Side-chain swaps in an antibody Fv modelled against holo-[acyl-carrier-protein] synthase

The starting design was an antibody Fv that sat against a helix and the following loop of holo-[acyl-carrier-protein] synthase from Salmonella enteritidis PT4. All structures and outcomes described here were predicted computationally, and none was tested by experiment.

Target sequence: MAILGLGTDIVEIARIEAVISRSGERLARRVLSDNEWAIWETHQQPVRFLAKRFAVKEAAAKAFGTGIRNGLAFNQFEVFNDELGKPRLRLWGEALTLAEKLGVAHMHVTLADERHYACATVILES

Starting design: VH: EVQLVQSGAEVKKPGESLKISCKGSGYKFTSYFIAWVRQMPGKGLEWMGMIDSSIGDTRYSPSFQGQVTISADKSITTAYLQWSSLKASDTAMYYCARVDIEGINSLDYWGQGTLVTVSS VL: DIVMTQTPLSSPVTLGQPASISCRSSQSLQTSLKINLLSWLQQRPGQPPRLLIYKASDRASGVPDRFSGSGAGTDFTLKISRVEAEDVGVYYCMQNFQLPYTFGGGTKVEIK

A model of the two together, with the target as the first chain:
Amino acid sequence: MAILGLGTDIVEIARIEAVISRSGERLARRVLSDNEWAIWETHQQPVRFLAKRFAVKEAAAKAFGTGIRNGLAFNQFEVFNDELGKPRLRLWGEALTLAEKLGVAHMHVTLADERHYACATVILES
Amino acid sequence: EVQLVQSGAEVKKPGESLKISCKGSGYKFTSYFIAWVRQMPGKGLEWMGMIDSSIGDTRYSPSFQGQVTISADKSITTAYLQWSSLKASDTAMYYCARVDIEGINSLDYWGQGTLVTVSS
Amino acid sequence: DIVMTQTPLSSPVTLGQPASISCRSSQSLQTSLKINLLSWLQQRPGQPPRLLIYKASDRASGVPDRFSGSGAGTDFTLKISRVEAEDVGVYYCMQNFQLPYTFGGGTKVEIK
Repeated sequence: MAILGLGTDIVEIARIEAVISRSGERLARRVLSDNEWAIWETHQQPVRFLAKRFAVKEAAAKAFGTGIRNGLAFNQFEVFNDELGKPRLRLWGEALTLAEKLGVAHMHVTLADERHYACATVILES
Repeated sequence: EVQLVQSGAEVKKPGESLKISCKGSGYKFTSYFIAWVRQMPGKGLEWMGMIDSSIGDTRYSPSFQGQVTISADKSITTAYLQWSSLKASDTAMYYCARVDIEGINSLDYWGQGTLVTVSS
Repeated sequence: DIVMTQTPLSSPVTLGQPASISCRSSQSLQTSLKINLLSWLQQRPGQPPRLLIYKASDRASGVPDRFSGSGAGTDFTLKISRVEAEDVGVYYCMQNFQLPYTFGGGTKVEIK
């Protein structure tokens, strides 16, 4: 098994708040999968939730090395928690196709936040 | 099992300060907010405010803004409700309750209550 | 603030008979995904409140199936199909749609 990619991203939460204030739900619609949207709509910290998801998906794009282009979209990268509360990544559509093409067998996700920032790291493994 | 255990009953005089506590156990303390709810003798329930213990972010009902201080110490899984100067009208039962961060099961577990009596 | 109005204020009920409690909110509690953020709490004499129903109709863990919630938008109902002695207490509706969270005035259920 080999590491196929590593990505990290840091997101300023105030920046996400400013985008939401200007454009309402447009960022959330672009970033969140349908399952994540259902959680986000009632979430007590919607700005922080979106910031964390955005950080994970940016980190994932960096780990793949391709960025978001040519049919890839952030809402194809879904973050969920397993039974132990551990963050995991599930892929749909073109993101899944790309992962299969590159031979990704395992994806590892961690995230953390403080008052002002969210940070995420993604590792892709064969 | 989820538990919220509050500090014991208090008898105070007007003008005194007071800090009561709510200790959570049996769950990941930083994944939930802790809310404080007042019940005056013979009356209904009033939501006072809540705190995100992970970052210390506090939200108050307009009726209680500036009247109390809500705080938390995540290292000992404890939230606090505090008065700098008690009034006789602060006599009430005070509950803590857990707030689901996802906004679905708000106030799903409650502490046993702390009776605060303020009299001359 | 969202105003929550409960009726009746008191509901004396014969053991084994049904009870029904109404709650009306001053504005819709329904999200864009049709989730109704309305809860019902039970407070037995001398005890803290206990969550019975959330999302208008979902029973909390350990709540007997004789308790049911219904309604949407601004009108909600809690029903107890057969009142038992242990059901004596005060019942509150509560909205968690927006801050501040607000409660109904309470309905006292008692055995006549």

Binder residues are marked VH or VL and numbered sequentially along each chain, not by an antibody scheme. CDR-L1 lay against target A38 and E41, and CDR-H3 against target I39 and T42 to Q44. CDR-H1, CDR-H2 and CDR-L3 gathered around target Q44 and Q45, with CDR-H2 also reaching R48 and R115. Each variant was made from and compared with the reference, meaning the best design up to that point.

1. The first variant was VH I55D/E102F. The isoleucine had rested on target R48, with a backbone hydrogen bond to R115, and the glutamate on target I39 and H43, with a backbone bond to T42. Predicted binding was weaker. No reliable pose emerged, so the cost could not be traced to a contact or to either swap.

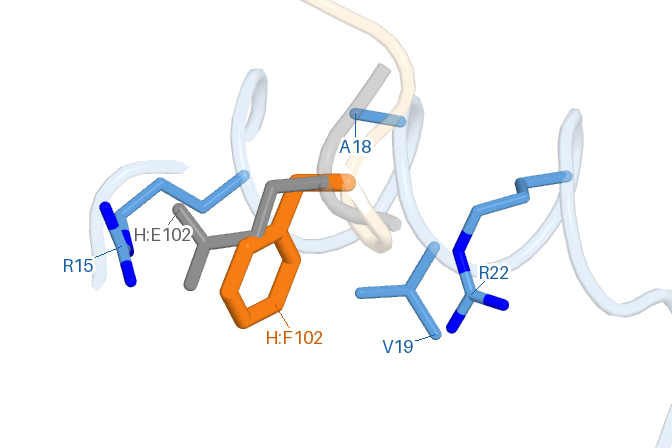
VH E102F near target R15, A18, V19 and R22, with the old binder laid onto the new pose (old side chain gray, new one orange, target residues blue). Only one of the repeated predictions is pictured each time, with dashes for its possible hydrogen bonds; some don't hold up in repeat predictions, and the text doesn't count them.

2. VL T31Q/L33H replaced residues that both touched and hydrogen-bonded to target E41, the leucine also covering A38. The pair was expected to hurt. Its placement was uncertain, although longer or more polar side chains may have fitted this helix face poorly.

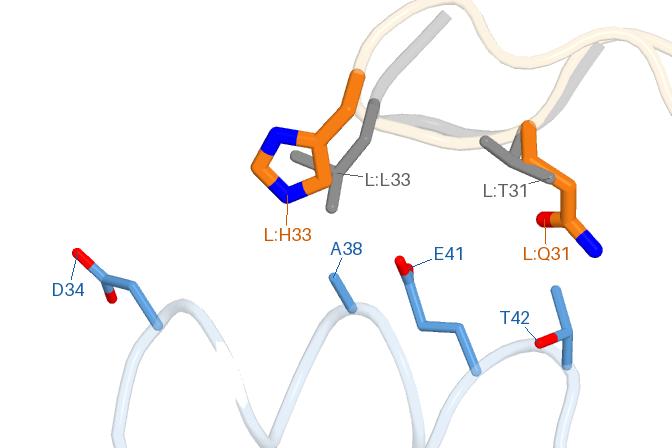
VL T31Q/L33H with target D34, A38, E41 and T42, the old binder overlaid on the new pose.

3. In VH F33W/I55L, the swaps fell on a ring that lay against target Q44 and Q45 and on the isoleucine beside target R48. The modelled interaction got weaker. Both swaps preserved hydrophobic character, which suggested that shape mattered, but there was no dependable structure to show how.

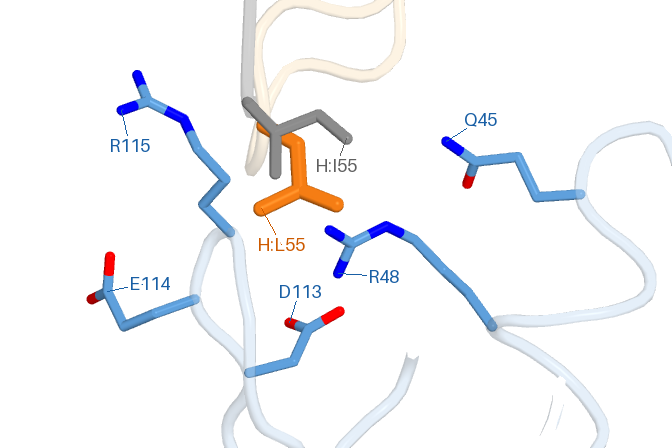
VH I55L with target Q45, R48, D113, E114 and R115.

4. VL T31N changed only the threonine that packed against and hydrogen-bonded to target E41. The result was a predicted loss, with the pose unresolved. Taken with variant 2, it suggested that a compact hydroxyl side chain suited this position better than an amide.

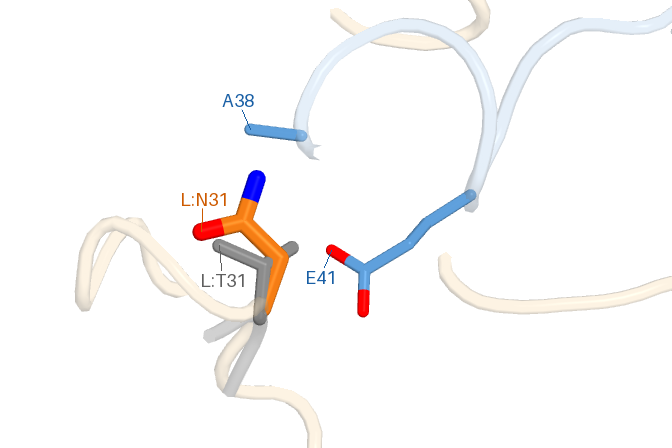
VL T31N with target A38 and E41, the old binder overlaid on the new pose.

5. VH I101L/E102Y altered neighbours that both leaned on target H43 and bonded through their backbones to target Q44 and T42, respectively. Binding was predicted to be weaker. Neither new side chain could be placed with confidence, leaving the cause open.

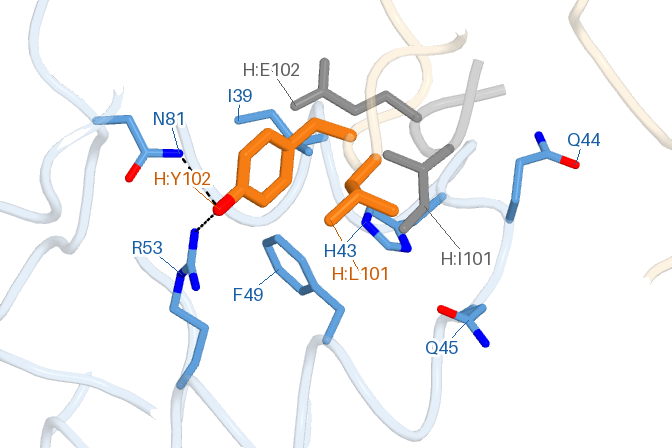
VH I101L/E102Y with target I39, H43, Q44, Q45, F49, R53 and N81.

6. VH D100T removed an aspartate that only grazed target Q44. This swap was expected to hurt, and it gave no settled pose. So marginal a contact did not explain the result; the aspartate may instead have helped to shape CDR-H3.

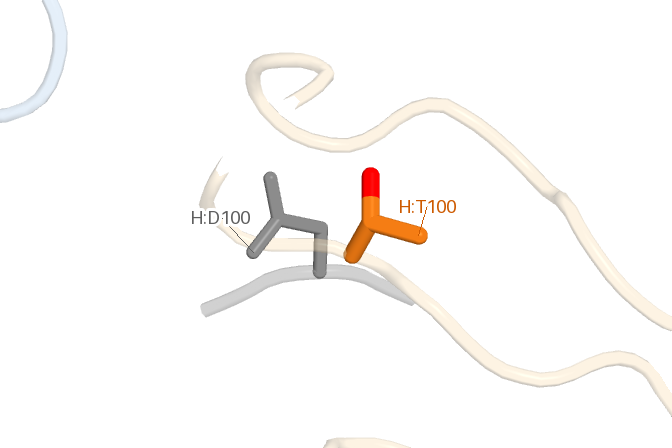
VH D100T, the old binder overlaid on the new pose, with no target residue close enough to draw.

7. VH F33M/G103Y exchanged the ring on target Q44 and Q45 and a glycine that brushed target T42 and Q44. Predicted binding was about the same, and the starting design remained the reference. The geometry was too uncertain to show whether both swaps were harmless or one offset the other.

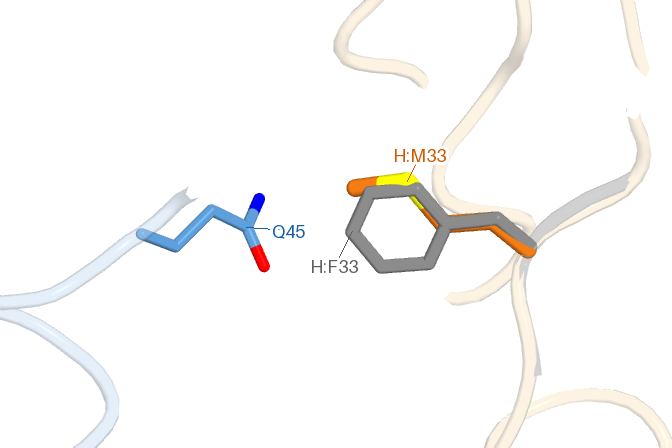
VH F33M with target Q45, the old binder overlaid on the new pose.

8. VH I101Q/VL L33R put polar residues in place of the isoleucine on target H43 and the leucine on target A38 and E41. This brought a predicted gain and became the reference. VH Q101 kept the backbone pairing with target Q44 and added a backbone bond to H43, while VH D57 and VH R59 gained hydrogen bonds to target Q45. VL R33 retained only the packing on target A38. The added bonds may have outweighed the contacts lost at target E41, though this variant alone could not apportion credit.

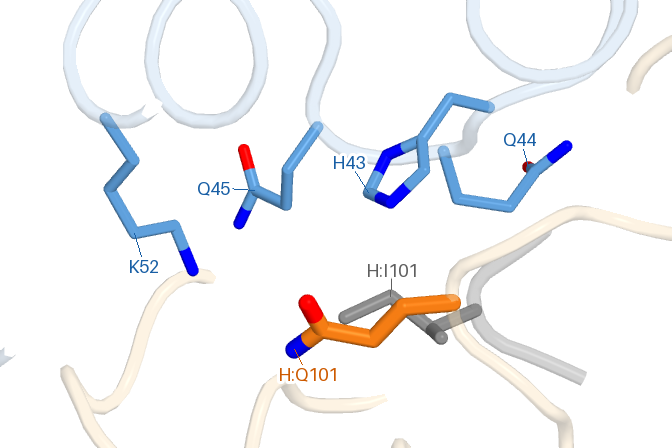
VH I101Q with target H43, Q44, Q45 and K52.

9. VH I55D/VL R33S shortened the residues lying on target R48 and A38, respectively. The modelled interaction got much weaker, and no trustworthy pose remained. As in variant 1, aspartate may have been a poor substitute for nonpolar packing despite the nearby target arginines, but it was never tested alone.

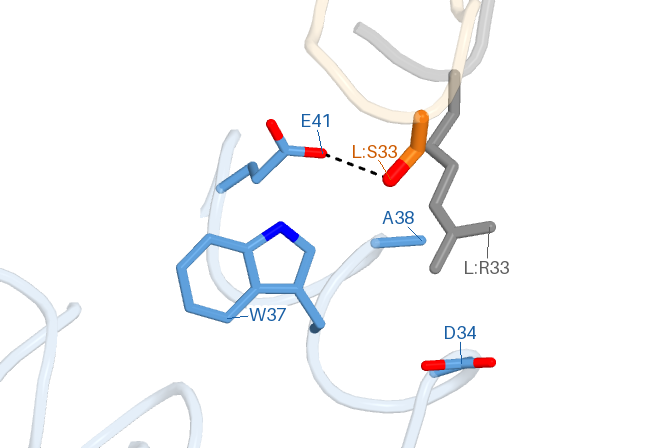
VL R33S with target D34, W37, A38 and E41.

10. VL Y101H replaced a tyrosine that, in this reference, scarcely reached target Q44. A large predicted loss followed, without a clear binding geometry. Direct contacts did not account for it, and the tyrosine perhaps supported the neighbouring loops where VH and VL met.

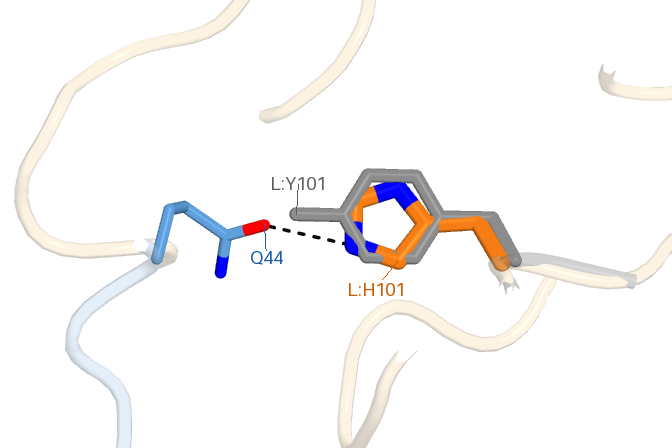
VL Y101H with target Q44, the old binder overlaid on the new pose.

11. VH F33W/VL A60F enlarged the ring on target Q44 and Q45 and an alanine with no lasting target contact. Predicted binding hardly changed, so neither swap was kept. The tryptophan held the same partners, and VL F60 found none. The pose shifted, bringing VH Y27 and VH K28 onto the target's L84–G85 segment, but hydrogen bonds to target T42, Q44 and Q45 were lost, possibly cancelling the benefit.

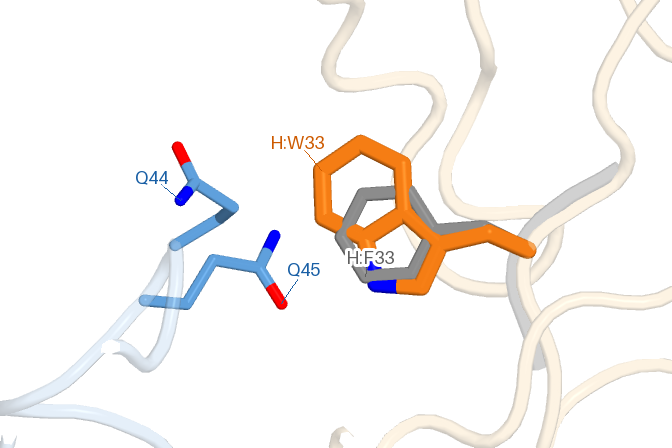
VH F33W with target Q44 and Q45, the old binder overlaid on the new pose.

12. VH F33W/Q101I paired the same ring enlargement with reversal of the glutamine whose backbone bonded to target H43 and Q44. Predicted binding was far weaker, and the pose was indeterminate. Because tryptophan had been tolerated in variant 11, losing the glutamine was the likelier cause.

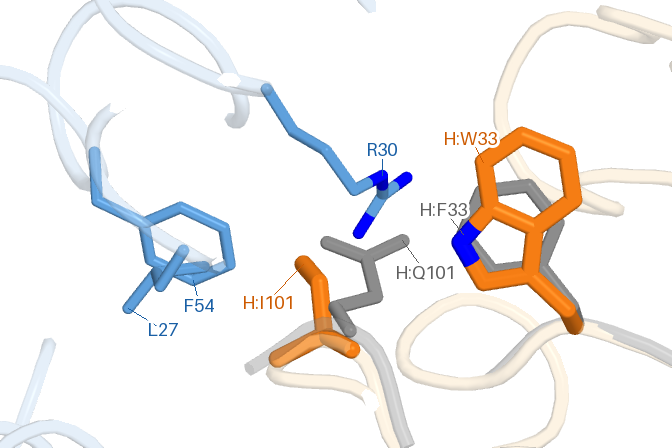
VH F33W/Q101I with target L27, R30 and F54, the old binder overlaid on the new pose.

13. VL R33L restored leucine where arginine had rested on target A38. The modelled interaction got much stronger, making this the reference. Leucine covered both target W37 and A38, a patch that apparently preferred a nonpolar partner. The pose shifted, with VH Y27 meeting target L84 and VH K28 pairing backbones with target L84 and touching G85, while some contacts with target Q44 and Q45 disappeared. This design differed from the start only by VH I101Q, which showed that the glutamine itself was expected to help.

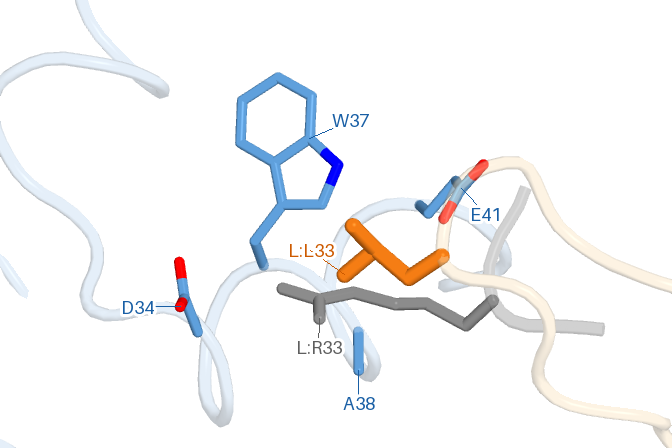
VL R33L with target D34, W37, A38 and E41.

14. VH Q101H/VL Y101T changed the glutamine, now packed against and hydrogen-bonded to target H43, and the tyrosine at the fringe of target Q44. The predicted effect was neutral, and the reference stood. VH H101 bonded to target H43 through its backbone, and VL T101 made no persistent contact. Gains elsewhere, including a salt bridge from VH E102 to target K52, may have balanced packing lost at target N81 and G85.

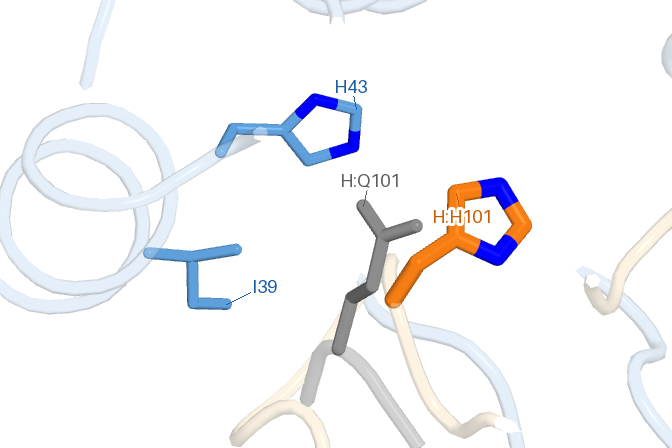
VH Q101H with target I39 and H43.

15. VH Q101E/I104H replaced the glutamine on target H43 and an isoleucine that by then lay on target I39. Predicted binding was stronger, and both swaps were carried forward. VH E101 kept a hydrogen bond to target H43, packed among I39, H43 and F49, and formed a salt bridge with R53. VH H104 spanned target A38 and I39. Pairing a carboxylate with the target arginine was a plausible reason, although the histidine's share was not separated.

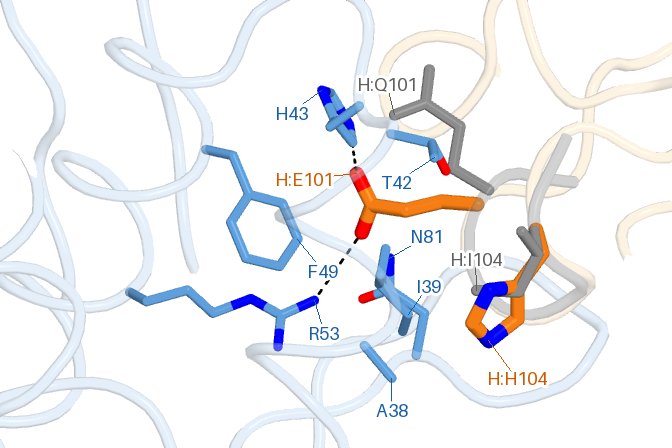
VH Q101E/I104H with target A38, I39, T42, H43, F49, R53 and N81.

16. VH K28T/H104P removed a lysine that touched target G85 and bonded to the backbones of L84 and L111, along with the histidine on target A38 and I39. The predicted loss was large. Threonine still engaged target L84 and G85 but not L111, proline made no steady contact, and packing elsewhere on target Q44, Q45 and L84 was lost. Shorter reach, a proline-constrained CDR-H3, or both could have been responsible.

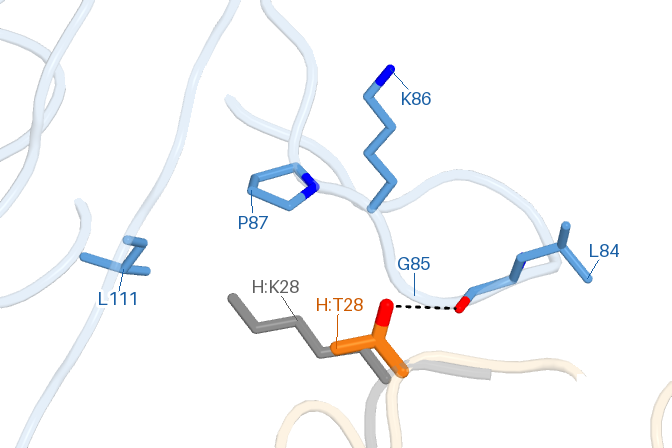
VH K28T with target L84, G85, K86, P87 and L111.

17. VH S54K/N105S exchanged residues that hydrogen-bonded to target D113 and to the backbone of target T42, respectively. Together the swaps were expected to hurt greatly. Lysine formed a salt bridge with target D113, but VH S105 lost hold of the target, and VH K28 lost its contacts with target G85 and L111. The new charge pair seemingly could not repay those losses.

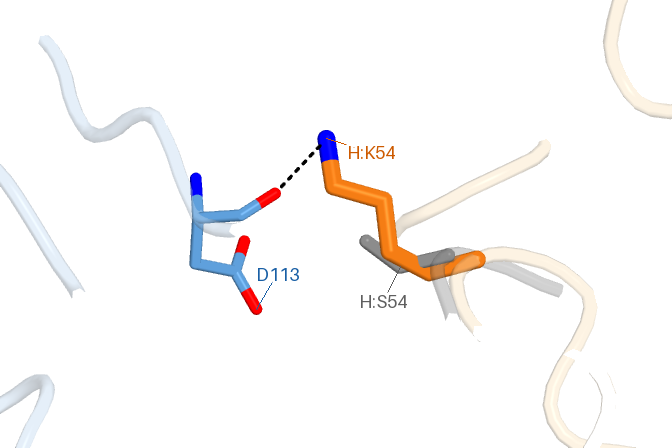
VH S54K with target D113.

18. VH Y32H replaced a tyrosine that lay on target L84 and G85 and hydrogen-bonded to the backbones of D82, E83 and G85. The modelled interaction stayed about as strong, and the reference was retained. Histidine only skimmed target E83 and G85, and the salt bridge from VH K74 to target E114 vanished. New contacts from VL I35 to target A38 and from VL Y101 to target Q44 may have compensated, but did not fully explain the tolerance.

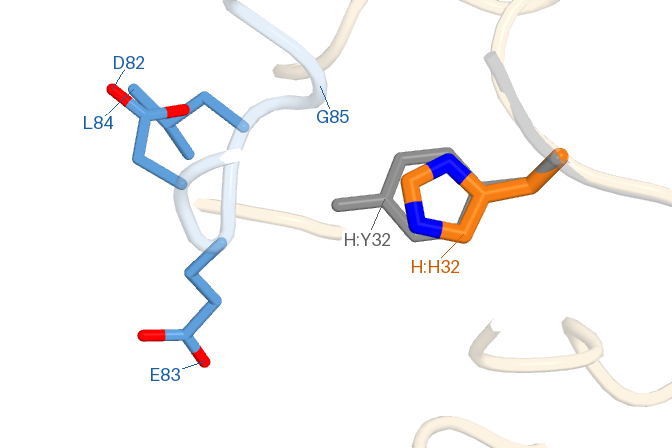
VH Y32H with target D82, E83, L84 and G85.

The best design overall was variant 15, which differed from the start by VH I101E/I104H. Its predicted binding was far stronger than that of the start, and its interface was modelled with confidence.

Final design: VH: EVQLVQSGAEVKKPGESLKISCKGSGYKFTSYFIAWVRQMPGKGLEWMGMIDSSIGDTRYSPSFQGQVTISADKSITTAYLQWSSLKASDTAMYYCARVDEEGHNSLDYWGQGTLVTVSS VL: DIVMTQTPLSSPVTLGQPASISCRSSQSLQTSLKINLLSWLQQRPGQPPRLLIYKASDRASGVPDRFSGSGAGTDFTLKISRVEAEDVGVYYCMQNFQLPYTFGGGTKVEIK

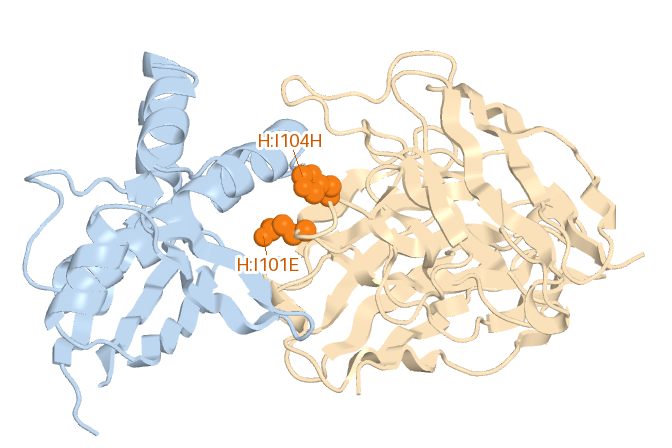
The whole final complex, with the target pale blue, the binder pale orange and the side chains that differ from the start as orange spheres.

The predictions favored a binder that covered the target from W37 to Q45 while also reaching its F80–G85 and L111–R115 segments. At the centre they favored an acidic CDR-H3, with VH E101 lying among target I39, H43 and F49 and joining VH E102 in salt bridges to target R53. Beside these, VH H104 covered target A38 and I39, and VH N105 bonded to the backbone of target T42. The clearest side-chain preferences were for leucine over arginine at VL 33, against target W37 and A38, and for glutamine over isoleucine at VH 101, where glutamate later served in the best design. On the flanks, that design used the long VH K28 to reach target L84 and L111, the small VH S54 at target D113, and the nonpolar VH I55 against target R48, E114 and R115.

The single swaps to avoid, each a predicted loss in the design where it was tried, were VL T31N, VH D100T and VL Y101H; the latter two altered residues that hardly met the target. Aspartate at VH 55, aromatics at VH 102, VH K28T/H104P and VH S54K/N105S were also disfavored, though only on the evidence of paired swaps. Overall, the predictions favored charge pairing accompanied by close packing, and did not reward a new salt bridge when surrounding contacts were lost.